Designing a nanobody against a bacterial carrier domain

The site on this target, a carrier domain-containing protein from Verrucomicrobiota, poses a problem of mixed chemistry. Its helices and loops set greasy side chains beside serines, charged residues and exposed backbone. A binder must cover the hydrophobic surface while finding partners for the polar groups it takes away from water.

Target sequence: MTTPTKGKTETVRRLILATLPEATGDNPPIFGAGAPLDSLGLVNFLADLEYRLTEELGREIVLASDRAMSQGRSPFRDVASLTDYIVELLAE

Starting nanobody: QVQLVESGGGLVQPRGSLRLSCAASGFTVSGAIMSWYRQAPGKEREMVSTIVGSGGVTNYSDSVKGRFTISRDNAKNTVYLHMNSLKPEDTAVYYCNALLEDEVPWGQGTQVTVSS

Predicted structure:
Amino acid sequence: MTTPTKGKTETVRRLILATLPEATGDNPPIFGAGAPLDSLGLVNFLADLEYRLTEELGREIVLASDRAMSQGRSPFRDVASLTDYIVELLAE
Amino acid sequence: QVQLVESGGGLVQPRGSLRLSCAASGFTVSGAIMSWYRQAPGKEREMVSTIVGSGGVTNYSDSVKGRFTISRDNAKNTVYLHMNSLKPEDTAVYYCNALLEDEVPWGQGTQVTVSS
Repeated sequence: MTTPTKGKTETVRRLILATLPEATGDNPPIFGAGAPLDSLGLVNFLADLEYRLTEELGREIVLASDRAMSQGRSPFRDVASLTDYIVELLAE
Repeated sequence: QVQLVESGGGLVQPRGSLRLSCAASGFTVSGAIMSWYRQAPGKEREMVSTIVGSGGVTNYSDSVKGRFTISRDNAKNTVYLHMNSLKPEDTAVYYCNALLEDEVPWGQGTQVTVSS
């Protein structure tokens, strides 16, 4: 029996938005030009989000890892990119 | 054009010291998350150290904490890794990277070999 990916996507998105409450709109930016977080803010946000994910999903989650840095494109630009990255990470 | 160039690697005796440099162009190092990673033969690449933000907040992996120091010279747009008390286990290719808004550029790496 497989867990639906849709349920994990909704959970991950909810946790991201709970961790960045000033985020608004369909695809809020996280880091970069016009985004709410500078580089230090991003580091703190990722630490908080890792904690929430670990608590909710019952497994250790590391977001600022070699895997994230090996994507070529940054997964931390906006909520959609980060959601997709985390869902992909959980499917392994 | 975004580019990172590592230098300063070499052969060093145990308990020796070495300073690596990562020269950046095409972006400002103080606006990025700058990191050193390393990959030893047969092992996965691992984070060594990061420096973040205008204030230069640093972090280190447990394996190098107390022995390595990351620093940054904003005028030269360069990040350094000062490695002290080197051990054979520190033998690896050392890579510099930057987390930017849209991309994660990497340097080509510089070899550090700590002989017995």

Numbering is sequential along each chain and follows no antibody scheme. All structures and outcomes here are model predictions, not experimental findings.

At the start, the nanobody's CDR1 and CDR2 loops meet the target's helical stretch from S39 to V43. CDR3 lies against target M69, F76 and nearby loops, while framework residues reach target D66, M69 and S70. Each trial changes the nanobody and compares it with the reference, the best design so far.

Trial 1. V104→Y changes a CDR3 valine that rests on target M69 and S74 and shares a backbone hydrogen bond with G72. The predicted verdict is a greatly impaired binder. The variant has no reliable placement on the target, perhaps because the aromatic ring overfills the valine's space.

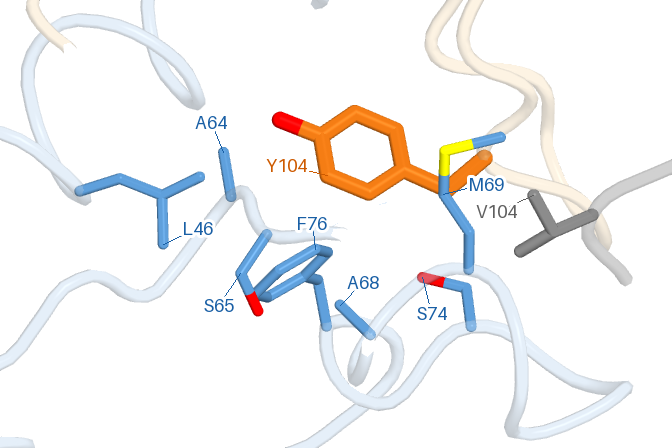
V104→Y near target M69, S74 and F76, with the old side chain gray, the new one orange and target residues blue. Here and below, any dashes link polar atoms that lie close in one sampled model; the text follows the consensus of the predictions, so the two can differ.

Trial 2. G55→R replaces a CDR2 glycine that has no lasting contact with the target. The change is predicted to compromise affinity. No dependable complex emerges, and lost contacts cannot explain this. Glycine may allow a turn that arginine makes less easily.

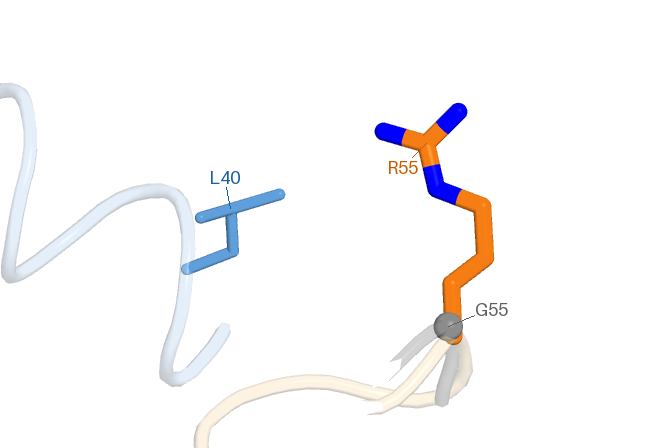
G55→R with target L40.

Trial 3. V57→S changes the CDR2 valine that lies against target L40. Modeling suggests much looser binding than the reference, and the binding position becomes uncertain. A small, polar serine is probably poor cover for a leucine.

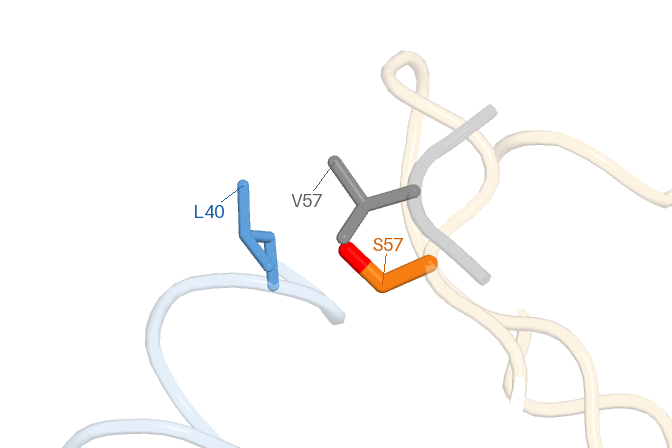
V57→S beside target L40.

Trial 4. L99→V shortens a CDR3 side chain that touches target M69 and F76. The variant is predicted to gain affinity and becomes the reference. Valine keeps both partners, although binder Y37 loses contact with target D66, and binder V52 with target V43. The contacts do not explain the gain; the compact side chain may simply fit more comfortably.

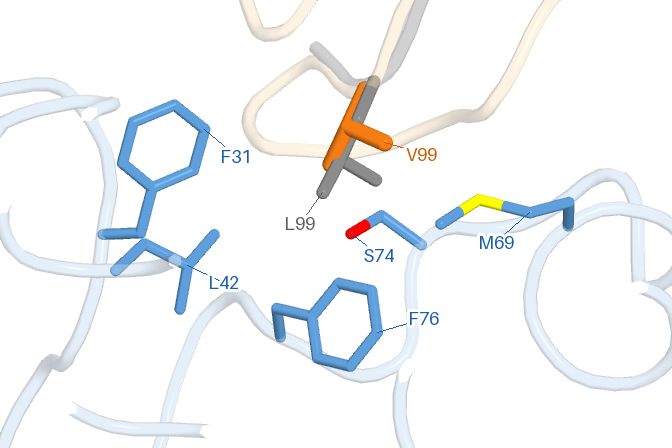
L99→V among target F31, L42, M69 and F76.

Trial 5. E103→Y replaces a CDR3 glutamate that only grazes target G72, R73 and S74. For binding, the change is predicted to be detrimental. Tyrosine settles against G72, but binder R45 loses its hydrogen bond to target S70. Removing a negative charge near R73 may also carry a cost.

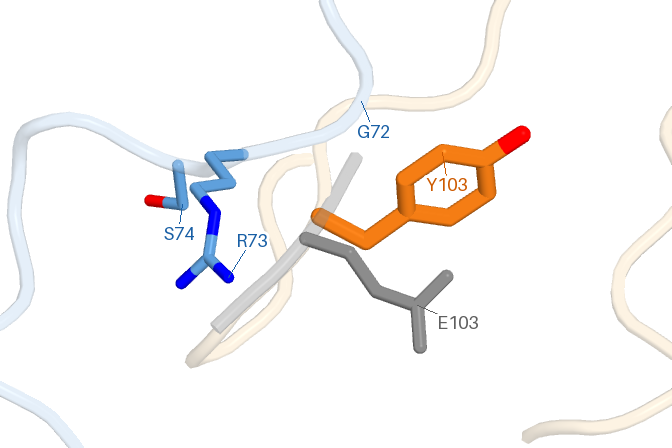
E103→Y beside target G72, R73 and S74.

Trial 6. G31→K and I33→M change CDR1 together. The glycine skims target F31 and S39, while the isoleucine sits against S39, L42 and V43. The variant is predicted to associate far more readily and becomes the reference, retaining V99. K31 remains peripheral, and M33 keeps only V43. Elsewhere, binder Y37 and V52 recover target D66 and V43, binder V99 reaches target F31, and binder L100 loses a backbone hydrogen bond to target S74. The interface may be settling into a better overall fit, but neither change can be credited alone.

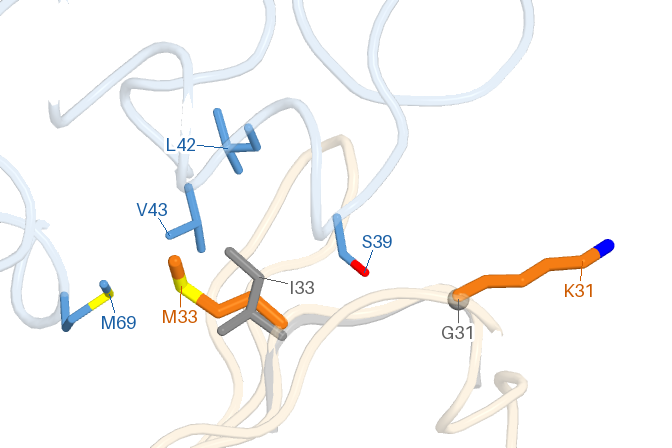
G31→K and I33→M, with target S39, L42, V43 and M69.

Trial 7. E101→G removes a CDR3 side chain that, in this reference, lies against target G32 and R77, hydrogen-bonds to the backbone of A33 and forms a salt bridge with R77. The computed verdict is an impaired binder. Glycine makes only a backbone hydrogen bond to target S74, and binder V99 slips off target F76. The new bond probably cannot replace the carboxylate's interactions.

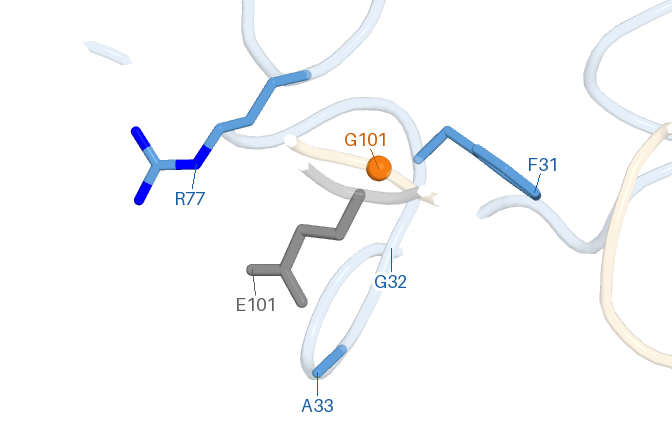
E101→G with target F31, G32, A33 and R77.

Trial 8. E103→Y is now made in the reference carrying K31 and M33, where the glutamate still brushes target G72, R73 and S74. The change is predicted to compromise affinity severely. Tyrosine brushes the same residues just as lightly, so the contacts offer no explanation. Lost attraction to R73 would fit both trials at this position, though no salt bridge from E103 is seen.

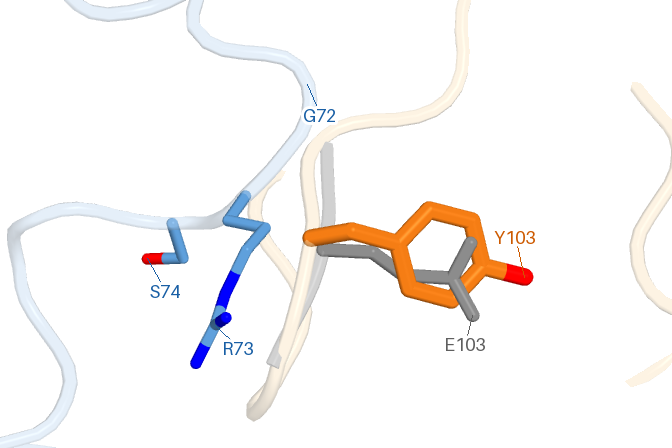
E103→Y alongside the target loop of G72, R73 and S74.

Trial 9. E101→L puts a hydrophobic side chain in place of the glutamate that engages target G32, A33 and R77. Modeling suggests much looser binding, with no trustworthy arrangement of the complex. Leucine offers bulk but, like glycine, no carboxylate, which suggests that this position depends on polar chemistry.

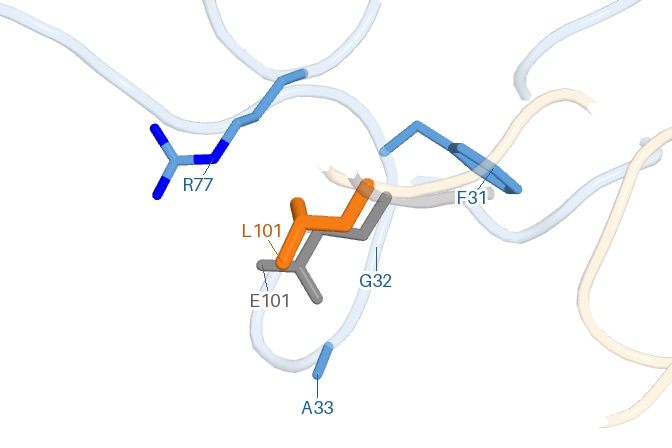
E101→L near target G32, A33 and R77.

Trial 10. L100→Y changes a CDR3 leucine that makes only glancing contact with target F31 and S74. The variant is predicted to lose much of its affinity and cannot be placed reliably. So light a contact explains little; the leucine may instead support the shape of the loop.

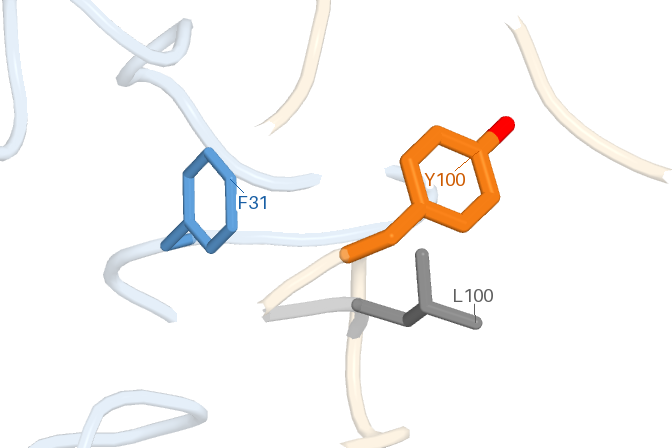
L100→Y with target F31.

Trial 11. L100→F puts a ring without a hydroxyl at the same position, on the fringe of target F31 and S74. For binding, this is predicted to be strongly detrimental, and the placement is again uncertain. The shared result points toward the ring's size or shape as the difficulty, more than tyrosine's hydroxyl.

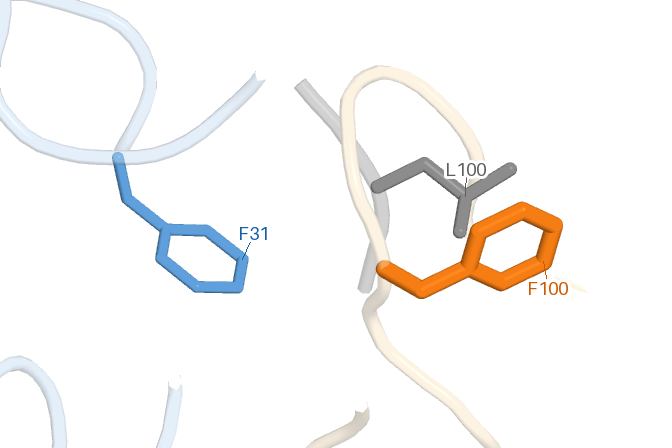
L100→F with target F31.

Trial 12. V104→P replaces the valine resting on target M69 and S74. The variant is predicted to associate far less readily than the reference, and no convincing complex forms. Proline restricts the backbone and lacks an amide hydrogen. Together with the tyrosine result, this suggests that both side-chain shape and backbone geometry matter here.

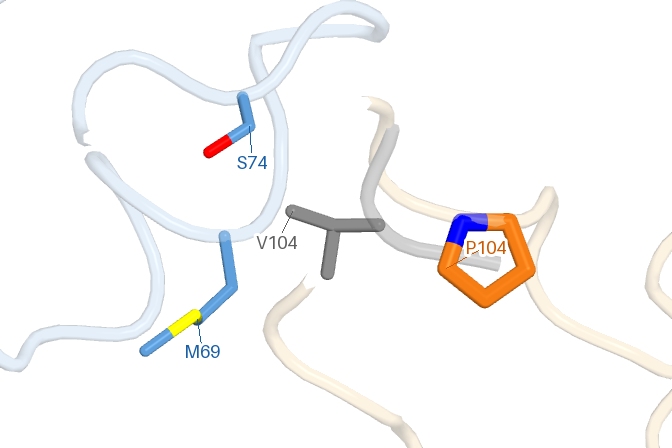
V104→P laid onto the earlier design's pose, with target M69 and S74.

Trial 13. D102→E lengthens a CDR3 aspartate that shares a backbone hydrogen bond with target S74 and both leans on R77 and forms a salt bridge with it. The predicted verdict is a roughly equivalent binder, so the reference keeps D102. Glutamate gives up the packing against R77 but preserves the hydrogen bond and salt bridge. The flexible arginine can probably meet a carboxylate at either length.

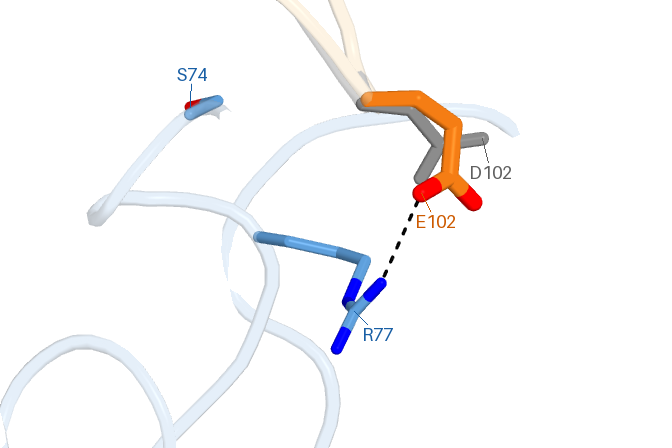
D102→E beside target S74 and R77.

Trial 14. G53→S adds a side chain to the CDR2 glycine whose backbone hydrogen-bonds to target S39. The change is predicted to compromise affinity severely, leaving the binding position unresolved. Even serine may crowd this close approach or disfavor the backbone shape it needs.

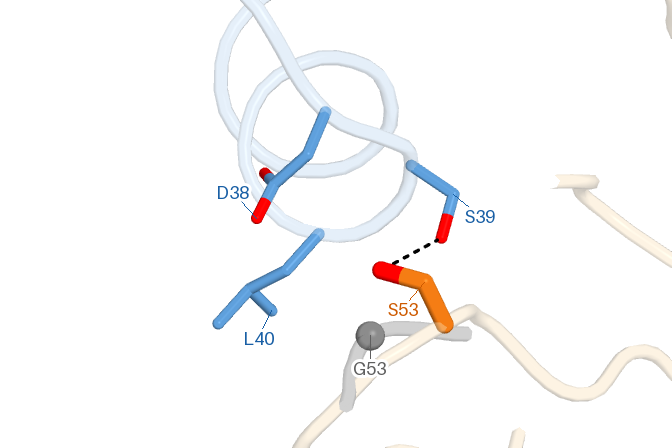
G53→S near target D38, S39 and L40.

Trial 15. V99→L and E101→D change CDR3 together. The valine touches target F31, M69 and F76, and the glutamate engages G32, A33 and R77. Modeling suggests much looser binding than the reference. Leucine adds contact with target L42, while aspartate holds G32 and A33 but loses R77. Binder Y37 also gains target S65, and binder D102 gains packing and a salt bridge with target R73, so added contacts do not guarantee improvement. Both the larger leucine and the lost bridge are plausible causes, given trials 4 and 7, but this pairing cannot separate them.

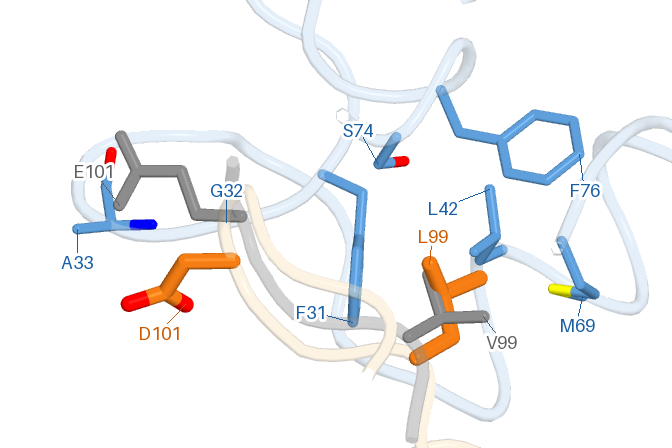
V99→L and E101→D, with target F31, G32, A33, L42, M69 and F76.

Trial 16. S54→D changes a CDR2 serine with no persistent target contact. The variant is predicted to gain affinity and becomes the reference. Aspartate makes no persistent contact either, so the contacts leave the gain unexplained. It might stabilize the turn or alter longer-range electrostatics.

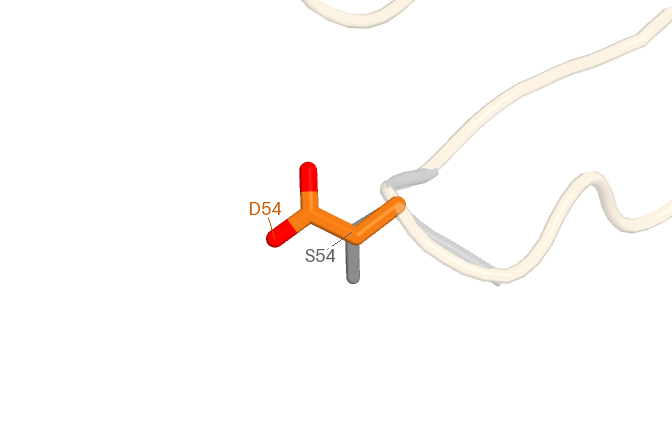
S54→D, with no target residue close enough to be drawn.

The best design carries G31→K, I33→M, S54→D and L99→V. It is predicted to bind far better than the start, and its interface is modeled with confidence.

Final nanobody: QVQLVESGGGLVQPRGSLRLSCAASGFTVSKAMMSWYRQAPGKEREMVSTIVGDGGVTNYSDSVKGRFTISRDNAKNTVYLHMNSLKPEDTAVYYCNAVLEDEVPWGQGTQVTVSS

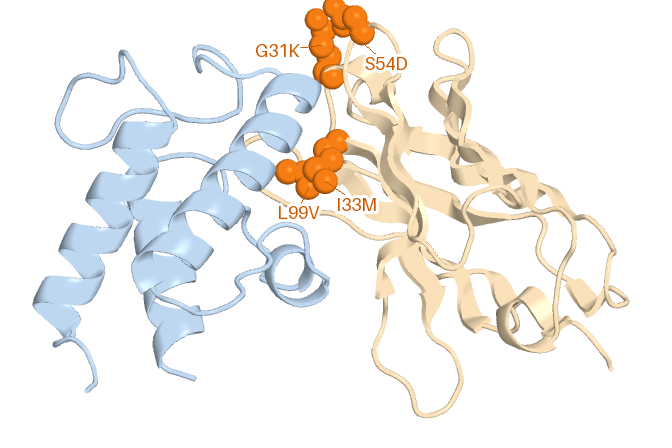
The final complex, with the target pale blue, the binder pale orange and side chains that differ from the start as orange spheres.

For this target, the predictions favor compact hydrophobic side chains on its greasy patches: binder V99 against target F31, M69 and F76, V104 against M69, and V57 against L40. Binder V52 and M33 cover target V43, with M33 supported only in combination with K31. The backbones of binder A32 and G53 hydrogen-bond to target S39. Framework Y37, R45 and W106 hold target D66, M69 and S70, though none is varied here.

The predictions also favor acidic residues facing target R77: glutamate at binder position 101, which reaches the A33 backbone too, and either aspartate or glutamate at 102. Away from close contact, they prefer D54, G55, L100 and E103. They argue against aromatic rings at 100, 103 and 104, proline at 104, serine at 53 or 57, arginine at 55, and removing the carboxylate at 101.